Client: This site on an AsnC family protein sets an awkward chemical problem: a helix carries a bulky tryptophan among charged side chains, and beside it lies a strand with backbone groups available for hydrogen bonding. How does a nanobody satisfy both?

The target is: MDELDIKIINIISNNARISHEEISRNLHISRQAIHQRIKRLEENGVIKGYKSIIDWTELGEDTRAYIYVKVNMLNFKEDIKQYINIVVPNVVVEECQRIHGDWCIVIKVRAKSTTDITNFIDQLWKVKSTMDTSTTFILSTIIEDGIK

The starting nanobody is: QVQLVESGGGLVQPGGSLRLSCAASGSTSGTFAMGWYRQAPGKQRELVAHIFLSGNTDYADSVKGRFTISRDNAKNTVYLQMNSLKPEDTAVYYCNEIRSTTTGGRITVRINYDSWGQGTQVTVSS

This is the structural model for those sequences.
Amino acid sequence: MDELDIKIINIISNNARISHEEISRNLHISRQAIHQRIKRLEENGVIKGYKSIIDWTELGEDTRAYIYVKVNMLNFKEDIKQYINIVVPNVVVEECQRIHGDWCIVIKVRAKSTTDITNFIDQLWKVKSTMDTSTTFILSTIIEDGIK
Amino acid sequence: QVQLVESGGGLVQPGGSLRLSCAASGSTSGTFAMGWYRQAPGKQRELVAHIFLSGNTDYADSVKGRFTISRDNAKNTVYLQMNSLKPEDTAVYYCNEIRSTTTGGRITVRINYDSWGQGTQVTVSS
């Protein structure tokens, strides 16, 4: 990865809808060269994907939470797939990270109601590794994915 | 806290049925779920079934379709109806709770490790 690739990444990270023609003009590189470099960055996994950043409260998904899970480490490797495969109506898992400390994983969810969050917690407790869960609700979002 | 008393065990022939009871007394206001567990000689205690405050239930694969967990709120009692019993169901059966507490806007759910009782013996043999 060279300096020009880094410049392309910086442009796209700030505006993913920018045209390759505009990038070409800014960097004084042919449009075809820009296309080829972006394709390589995608194929190599440097650009992992593109998503819209959506205010889900406008769509009635007002309930958001962090759910911390303490797990029995003897079974965790087999059970991590069960955690990430949980599907509950009206609940979307936005993030799932393994963390250091007394808690082992943290799951960020959005949902339509607190009842939906309770149903998700019920499913967490069906995974045999689960020892404790702790849920804290998000009051408001100040910055998300770098958007103020 | 909650006090839990198991009853209803006994000797039964293969294919028979038993109904276990778990009577709760004391404060049940923090109960997230009730569960039945069993321990055979020389084996670790294992989950048999849960009934959650939400009304959802869950079962170990070895008992699905044969056992039914239910709750009578008026009596503060949880039942395990065991049908089509097999010799491998022989064990001491225990009930316990999973507790939910809310402190400072955080909801914590955990097994109540201090409430295990004596259990009730189930023996399935000819």

Consultant: Every structure and outcome here is a computed prediction, untested by experiment. Numbering runs sequentially along each chain, without an antibody scheme.

At the outset, binder F32 in CDR1 and F52 in CDR2 lie against the target helix around D122 and W125, while binder S54 and N56 hydrogen-bond to that aspartate. CDR3 also contacts the tryptophan and, through I107 and V109, pairs its backbone with target T135 and T133.

Client: Would R106->G + I107->V tighten or loosen the nanobody's grip?

Consultant: Loosen it greatly, the prediction says. Binder R106 starts with a hydrogen bond to target S134, and I107 rests on target F137. The variant has no reliable placement, perhaps because both side chains shrink and glycine makes the loop floppier. The starting sequence remains the working design.

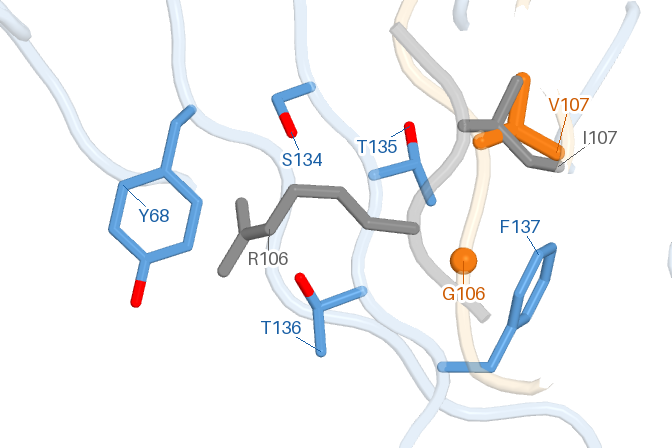
R106->G + I107->V near target S134, T135 and F137, with old side chains gray, new ones orange and target residues blue. Each close-up shows one of several predicted models, with close polar atoms joined by dashes; the text goes by what most predictions agree on, which may be fewer bonds.

Client: Is F32->Y + V109->H deleterious to binding?

Consultant: No, it is predicted to be advantageous, and both substitutions enter the working design. Binder Y32 keeps a ring against target W125, giving up target I121 but hydrogen-bonding to the side chain and backbone of target D122. Binder H109 retains the strand pairing, reaches I121 and adds a hydrogen bond to target T133. Nearby, binder T108 now bonds to target S134. Polar groups on rings plausibly suit this mixed surface, though neither substitution is isolated.

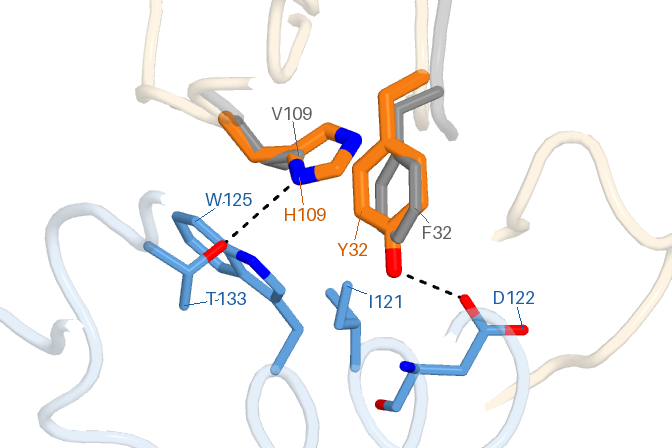
F32->Y + V109->H beside target I121, D122, W125 and T133.

Client: If the working design acquires N56->D + I107->T, which way does binding move?

Consultant: Probably nowhere; predicted binding stays flat, so neither is kept. Binder residue 56 trades a hydrogen bond to target D122 for a salt bridge with target K126, possibly an even exchange. Threonine at 107 makes the same backbone bond as isoleucine.

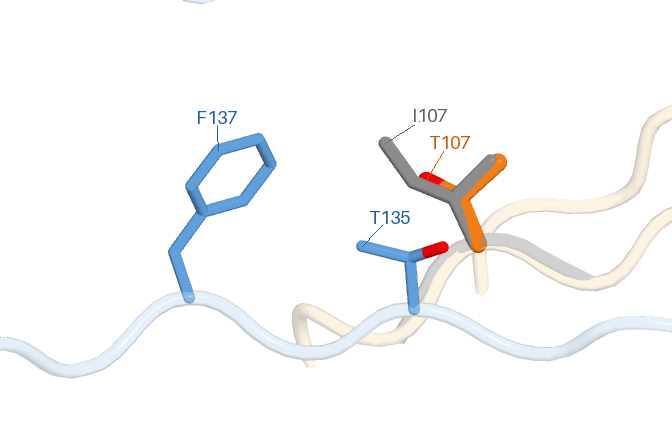
I107->T beside target T135 and F137.

Client: With N56->D + I98->L + I107->T + I111->L, would the binder hold on more firmly?

Consultant: Yes, more firmly in the model, and all four carry forward. The salt bridge to target K126 appears again, and binder L98 stays on target W125. Binder L111 leaves that ring and only grazes target M131, while binder H109 loses its side-chain bond to target T133. Since the other pair was neutral alone, the leucines seem to matter, but the contacts don't explain the gain.

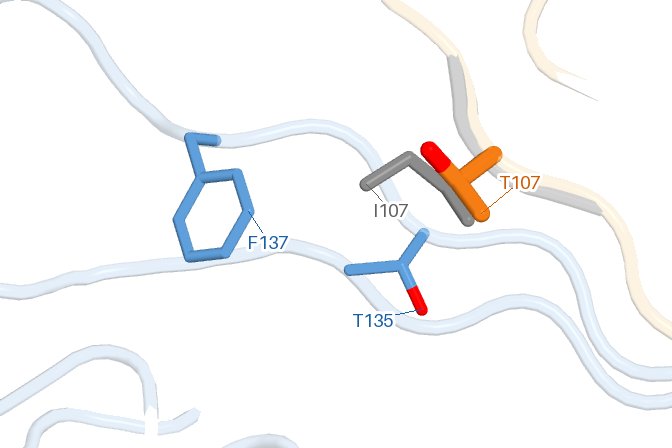
I107->T, one of this round's substitutions, with target T135 and F137.

Client: Is binding diminished in the H50->Y + D58->E + L98->A + R106->K variant?

Consultant: Yes, predicted binding is sharply diminished, with no dependable bound arrangement. In the working design, H50 skims target W125, L98 leans on it, D58 forms a salt bridge with target K128, and R106 contacts target Y68 and S134. The charges are preserved, so altered size and reach are likelier culprits.

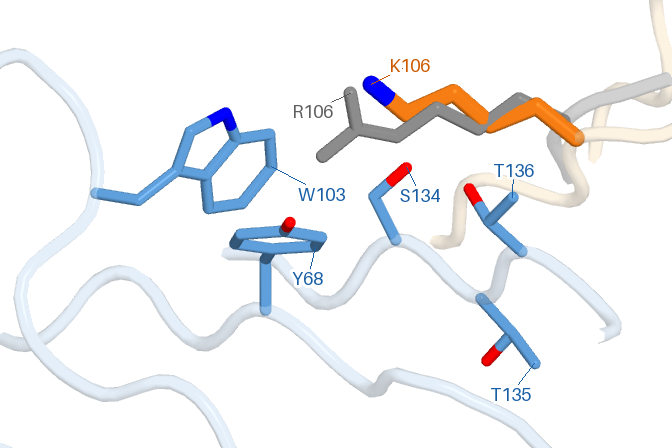
R106->K near target Y68, S134 and T136.

Client: Does L98->I + H109->T + R110->V + L111->F leave affinity intact?

Consultant: No, computed affinity drops. Binder I98, T109 and F111 all touch target W125, and T109 even hydrogen-bonds to it. However, valine cannot keep the salt bridge from binder R110 to target D132. That loss may outweigh the added contact.

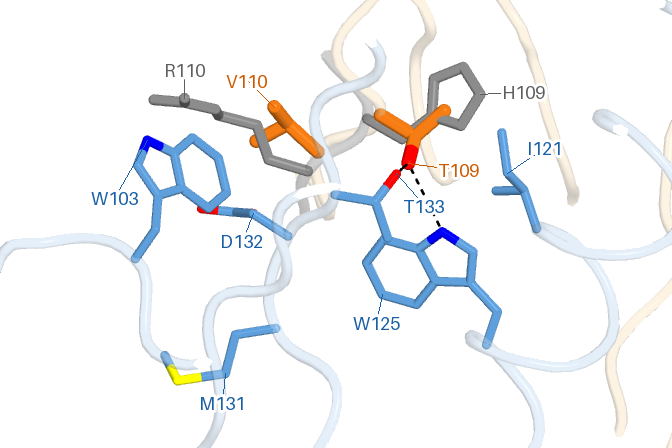
H109->T + R110->V near target W125, D132 and T133.

Client: Would Y59->W + H109->V tighten or loosen the grip?

Consultant: Neither, by the prediction, so the working design stands. Binder residue 59 loses a faint contact with target K128, and valine preserves histidine's contact with target W125 and backbone bond to target T133. Binder Y32 shifts from W125 toward target T118 and I121. The histidine ring appears dispensable.

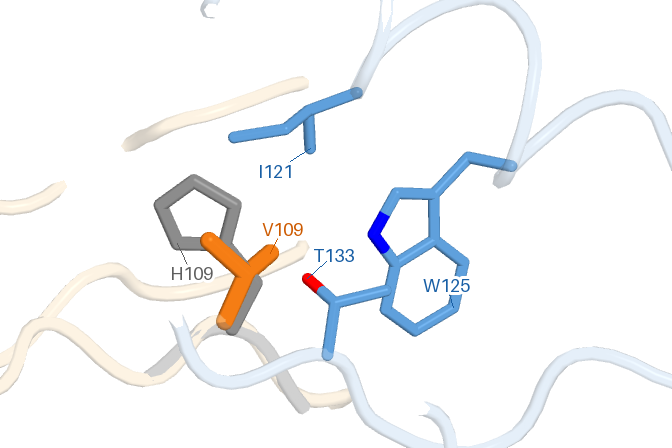
H109->V beside target I121, W125 and T133.

Client: Is D58->R + T108->P deleterious?

Consultant: Yes, severely so in the model, which finds no convincing complex. Arginine puts positive charge where binder D58 meets target K126 and K128. Proline removes the hydroxyl that bonds to target S134 and may distort the paired strand. Either could be responsible.

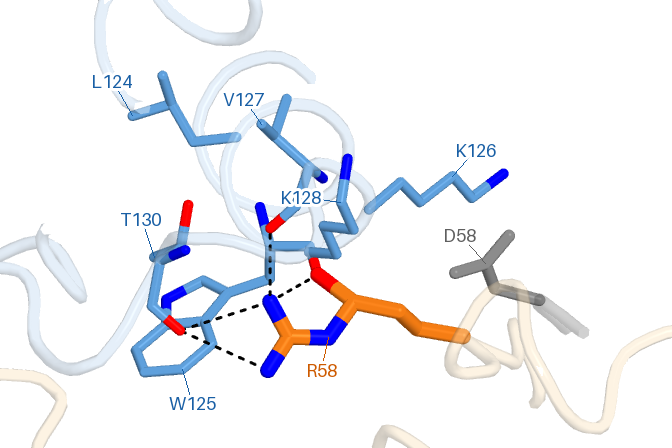
D58->R near target W125, K126 and K128.

Client: Suppose the working design takes on D58->N + Y59->D + T108->P + R110->Y. Where does binding go?

Consultant: Steeply downward, by the prediction. The variant cannot be placed reliably, so I can only infer why: it removes the charges that pair with target K128 and D132, and again puts proline opposite target S134. Binder Y59 has little contact to lose.

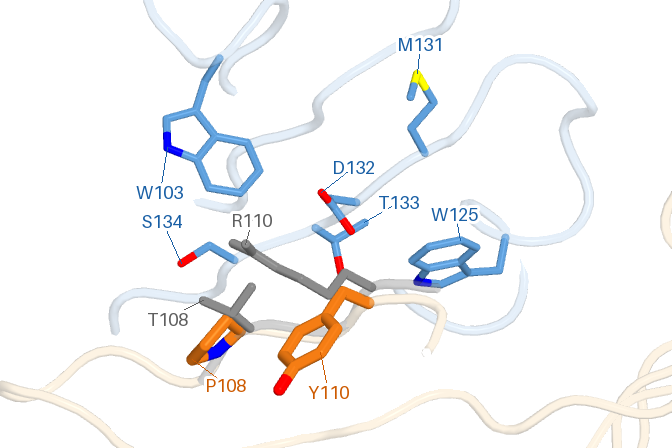
T108->P + R110->Y near target D132, T133 and S134.

Client: Would D56->Y + T57->P + R106->N + R110->G give a firmer hold?

Consultant: No, a far weaker one is expected, and no clear binding mode emerges. Binder D56 and R110 can no longer form salt bridges with target K126 and D132, and residue 106 has less reach toward target Y68. Proline at 57 might also strain CDR2.

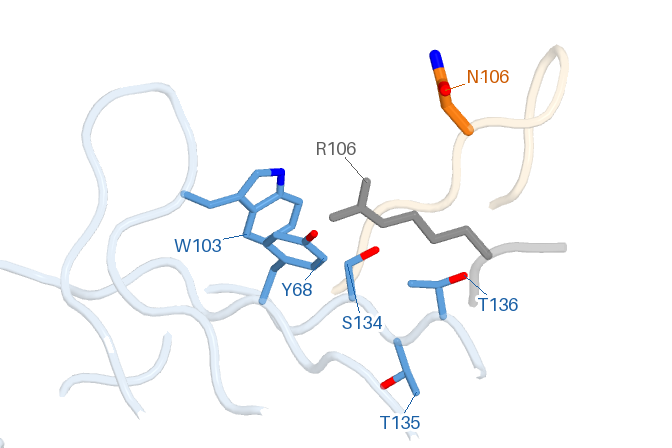
R106->N, overlaid on the earlier design's pose, near target Y68, S134 and T136.

Client: Is binding diminished with D58->W + Y59->L + G105->L + H109->V?

Consultant: Yes, modelled binding is diminished. Binder L105 extends the backbone pairing to target F137 and touches target L139, while V109 keeps its strand bond. Binder W58 bonds to the backbone of target K126, but the salt bridge to target K128 goes, as does residue 59's light touch there. Longer pairing evidently guarantees no net gain.

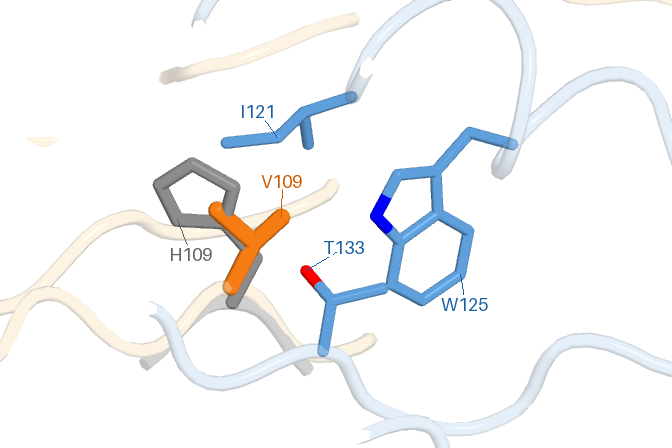
H109->V with target I121, W125 and T133.

Client: Does T107->R + T108->V + H109->L + R110->K leave affinity intact?

Consultant: No, predicted affinity plunges, leaving no trustworthy structure of the complex. This rewrites the stretch running along target D132 to T135. Valine resembles binder T108 in shape but lacks its hydroxyl for target S134, which is one possible cause among several.

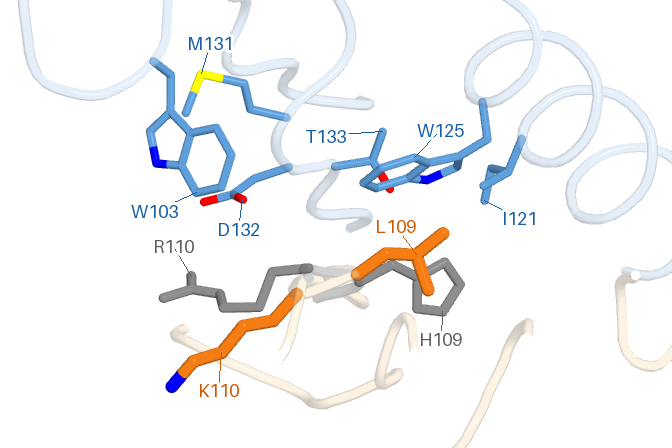
H109->L + R110->K, overlaid on the earlier design's pose, near target W125, D132 and T133.

Client: Would H50->N + D58->A + R106->N + L111->Y tighten the grip or loosen it?

Consultant: Loosen it, according to the model. Binder A58 cannot pair with target K128, and N106 exchanges target Y68 and S134 for T136. Binder N50 still only brushes target W125. Y111 settles against that ring, apparently without compensating.

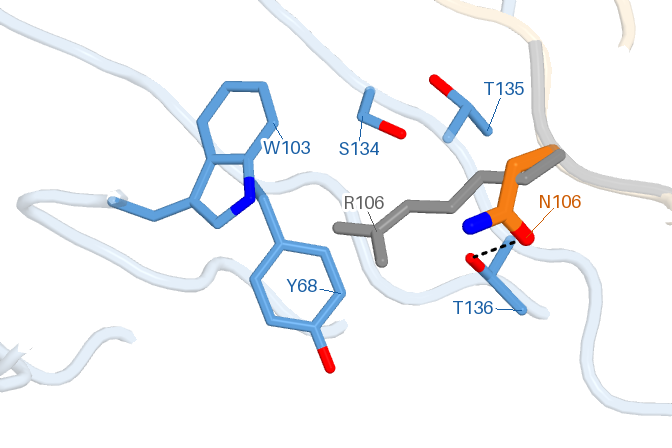
R106->N beside target Y68, S134 and T136.

Client: Is T57->L + H109->T deleterious?

Consultant: No, it is computed to be advantageous, and both join the working design. Binder residue 57, previously just grazing target K126, now hydrogen-bonds to it through the backbone. Binder T109, a residue type comfortable in strands, keeps the contacts with target W125 and T133. Binder Y32 leaves W125 for target T118 and I121, bonding to the T118 backbone. That shift also accompanies the neutral Y59->W + H109->V, so it is unlikely to be the whole explanation.

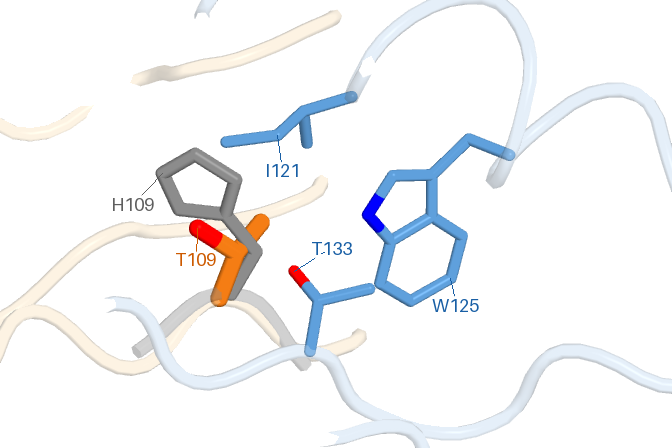
H109->T beside target I121, W125 and T133.

Client: If that design acquires S54->N + L111->Y, which way does binding move?

Consultant: Far downward, in the prediction. Binder residue 54 loses its hydrogen bond to target D122, perhaps because asparagine is too long for the spot. Binder Y111 reaches target W125, while Y32 loses hold of target T118. The blame cannot be divided.

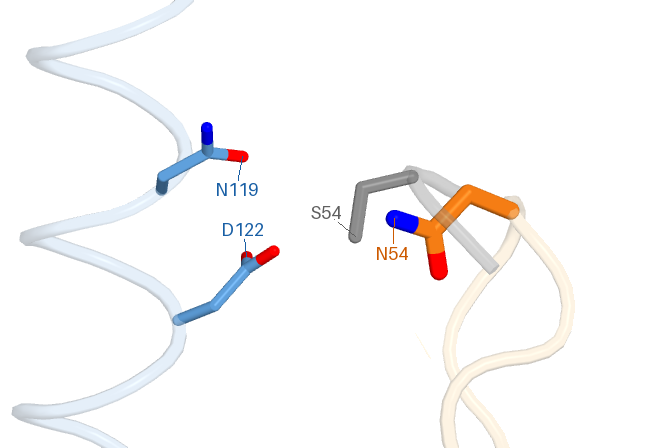
S54->N near target N119 and D122.

Client: Would the binder hold more firmly with D58->G + T109->V?

Consultant: No, less firmly, as modelled. Glycine gives up most of binder D58's contact with target K126. Valine reproduces threonine's contacts, although binder Y32 loses its bond to the backbone of target D122. Either loss could contribute.

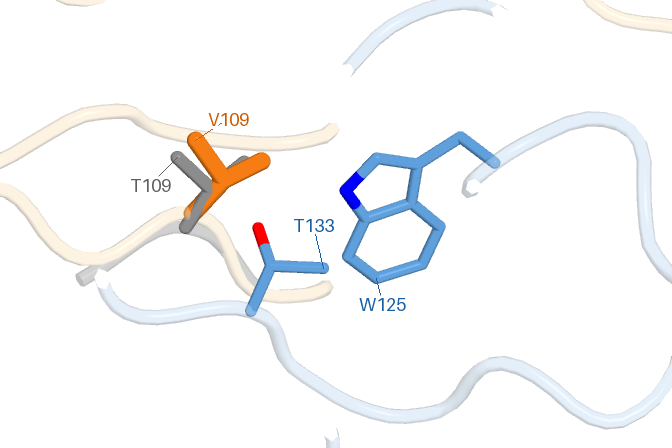
T109->V beside target W125 and T133.

Client: Is binding diminished in the Y32->H + F52->N variant?

Consultant: Yes, it is predicted to be greatly diminished. Binder H32 keeps none of tyrosine's steady contacts, and N52 touches target D122 without covering W125 and K126. Binder D56 also loses target Q123 and K126. New hydrogen bonds from binder L53 and S54 seem a poor replacement for large rings against the helix.

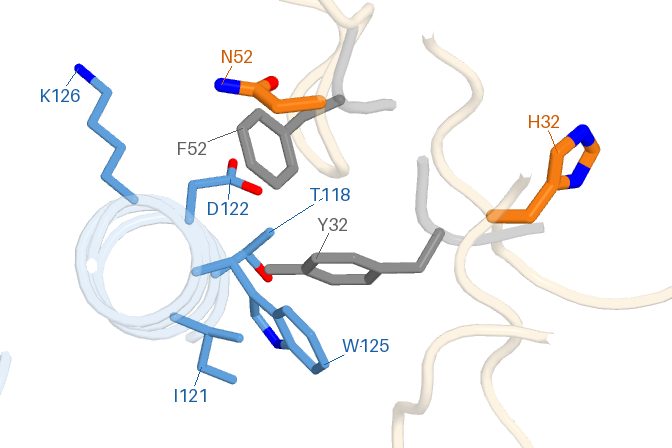
Y32->H + F52->N near target T118, I121, D122, W125 and K126.

Client: Does D56->E + D58->Y leave affinity intact?

Consultant: No, expected affinity drops heavily. Yet binder E56 keeps the bonds to target Q123 and K126, and Y58 still rests against that lysine. Binder F52 loses contact with K126, and Y32 no longer nestles against target T118. Larger side chains may displace them, but the contacts hardly explain so large a fall.

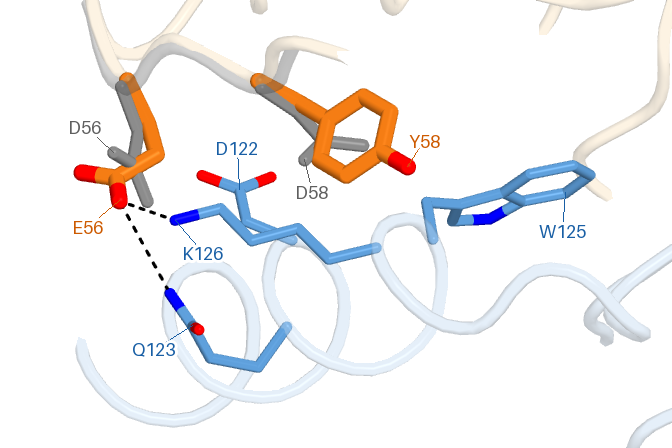
D56->E + D58->Y near target D122, Q123, W125 and K126.

Client: Which design comes out best overall?

Consultant: The one carrying F32->Y + N56->D + T57->L + I98->L + I107->T + V109->T + I111->L. It is predicted to bind far better than the start, with a confidently modelled interface.

Its sequence is: QVQLVESGGGLVQPGGSLRLSCAASGSTSGTYAMGWYRQAPGKQRELVAHIFLSGDLDYADSVKGRFTISRDNAKNTVYLQMNSLKPEDTAVYYCNELRSTTTGGRTTTRLNYDSWGQGTQVTVSS

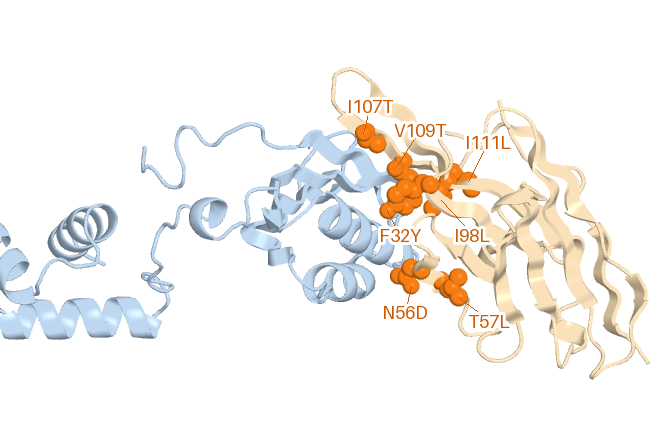
The whole final complex, with the target pale blue, the binder pale orange and side chains that differ from the start as orange spheres.

Client: So what does this target want from a binder?

Consultant: On the helix, the predictions favor large rings accompanied by short polar side chains. Binder Y32 both packs and hydrogen-bonds, F52 spans target D122, W125 and K126, and S54 bonds to D122. Binder D56 pairs with K126 despite lying near the like charge of D122, while D58 and the backbone of L57 meet the same lysine. Binder L98 and T109 cover target W125.

Along the strand, they favor backbone pairing through binder 107 and 109, where several side chains are tolerated. They also favor a hydroxyl at 108 for target S134, and arginines at 106 and 110 reaching target Y68 and D132, respectively.

They disfavor variants that shrink the binder's rings at 32 and 52, enlarge 54 or 56, replace D58 or either arginine, put proline at 57 or 108, or add an aromatic at 111. Each of those substitutions comes in company with others, so these are cautions drawn from combinations.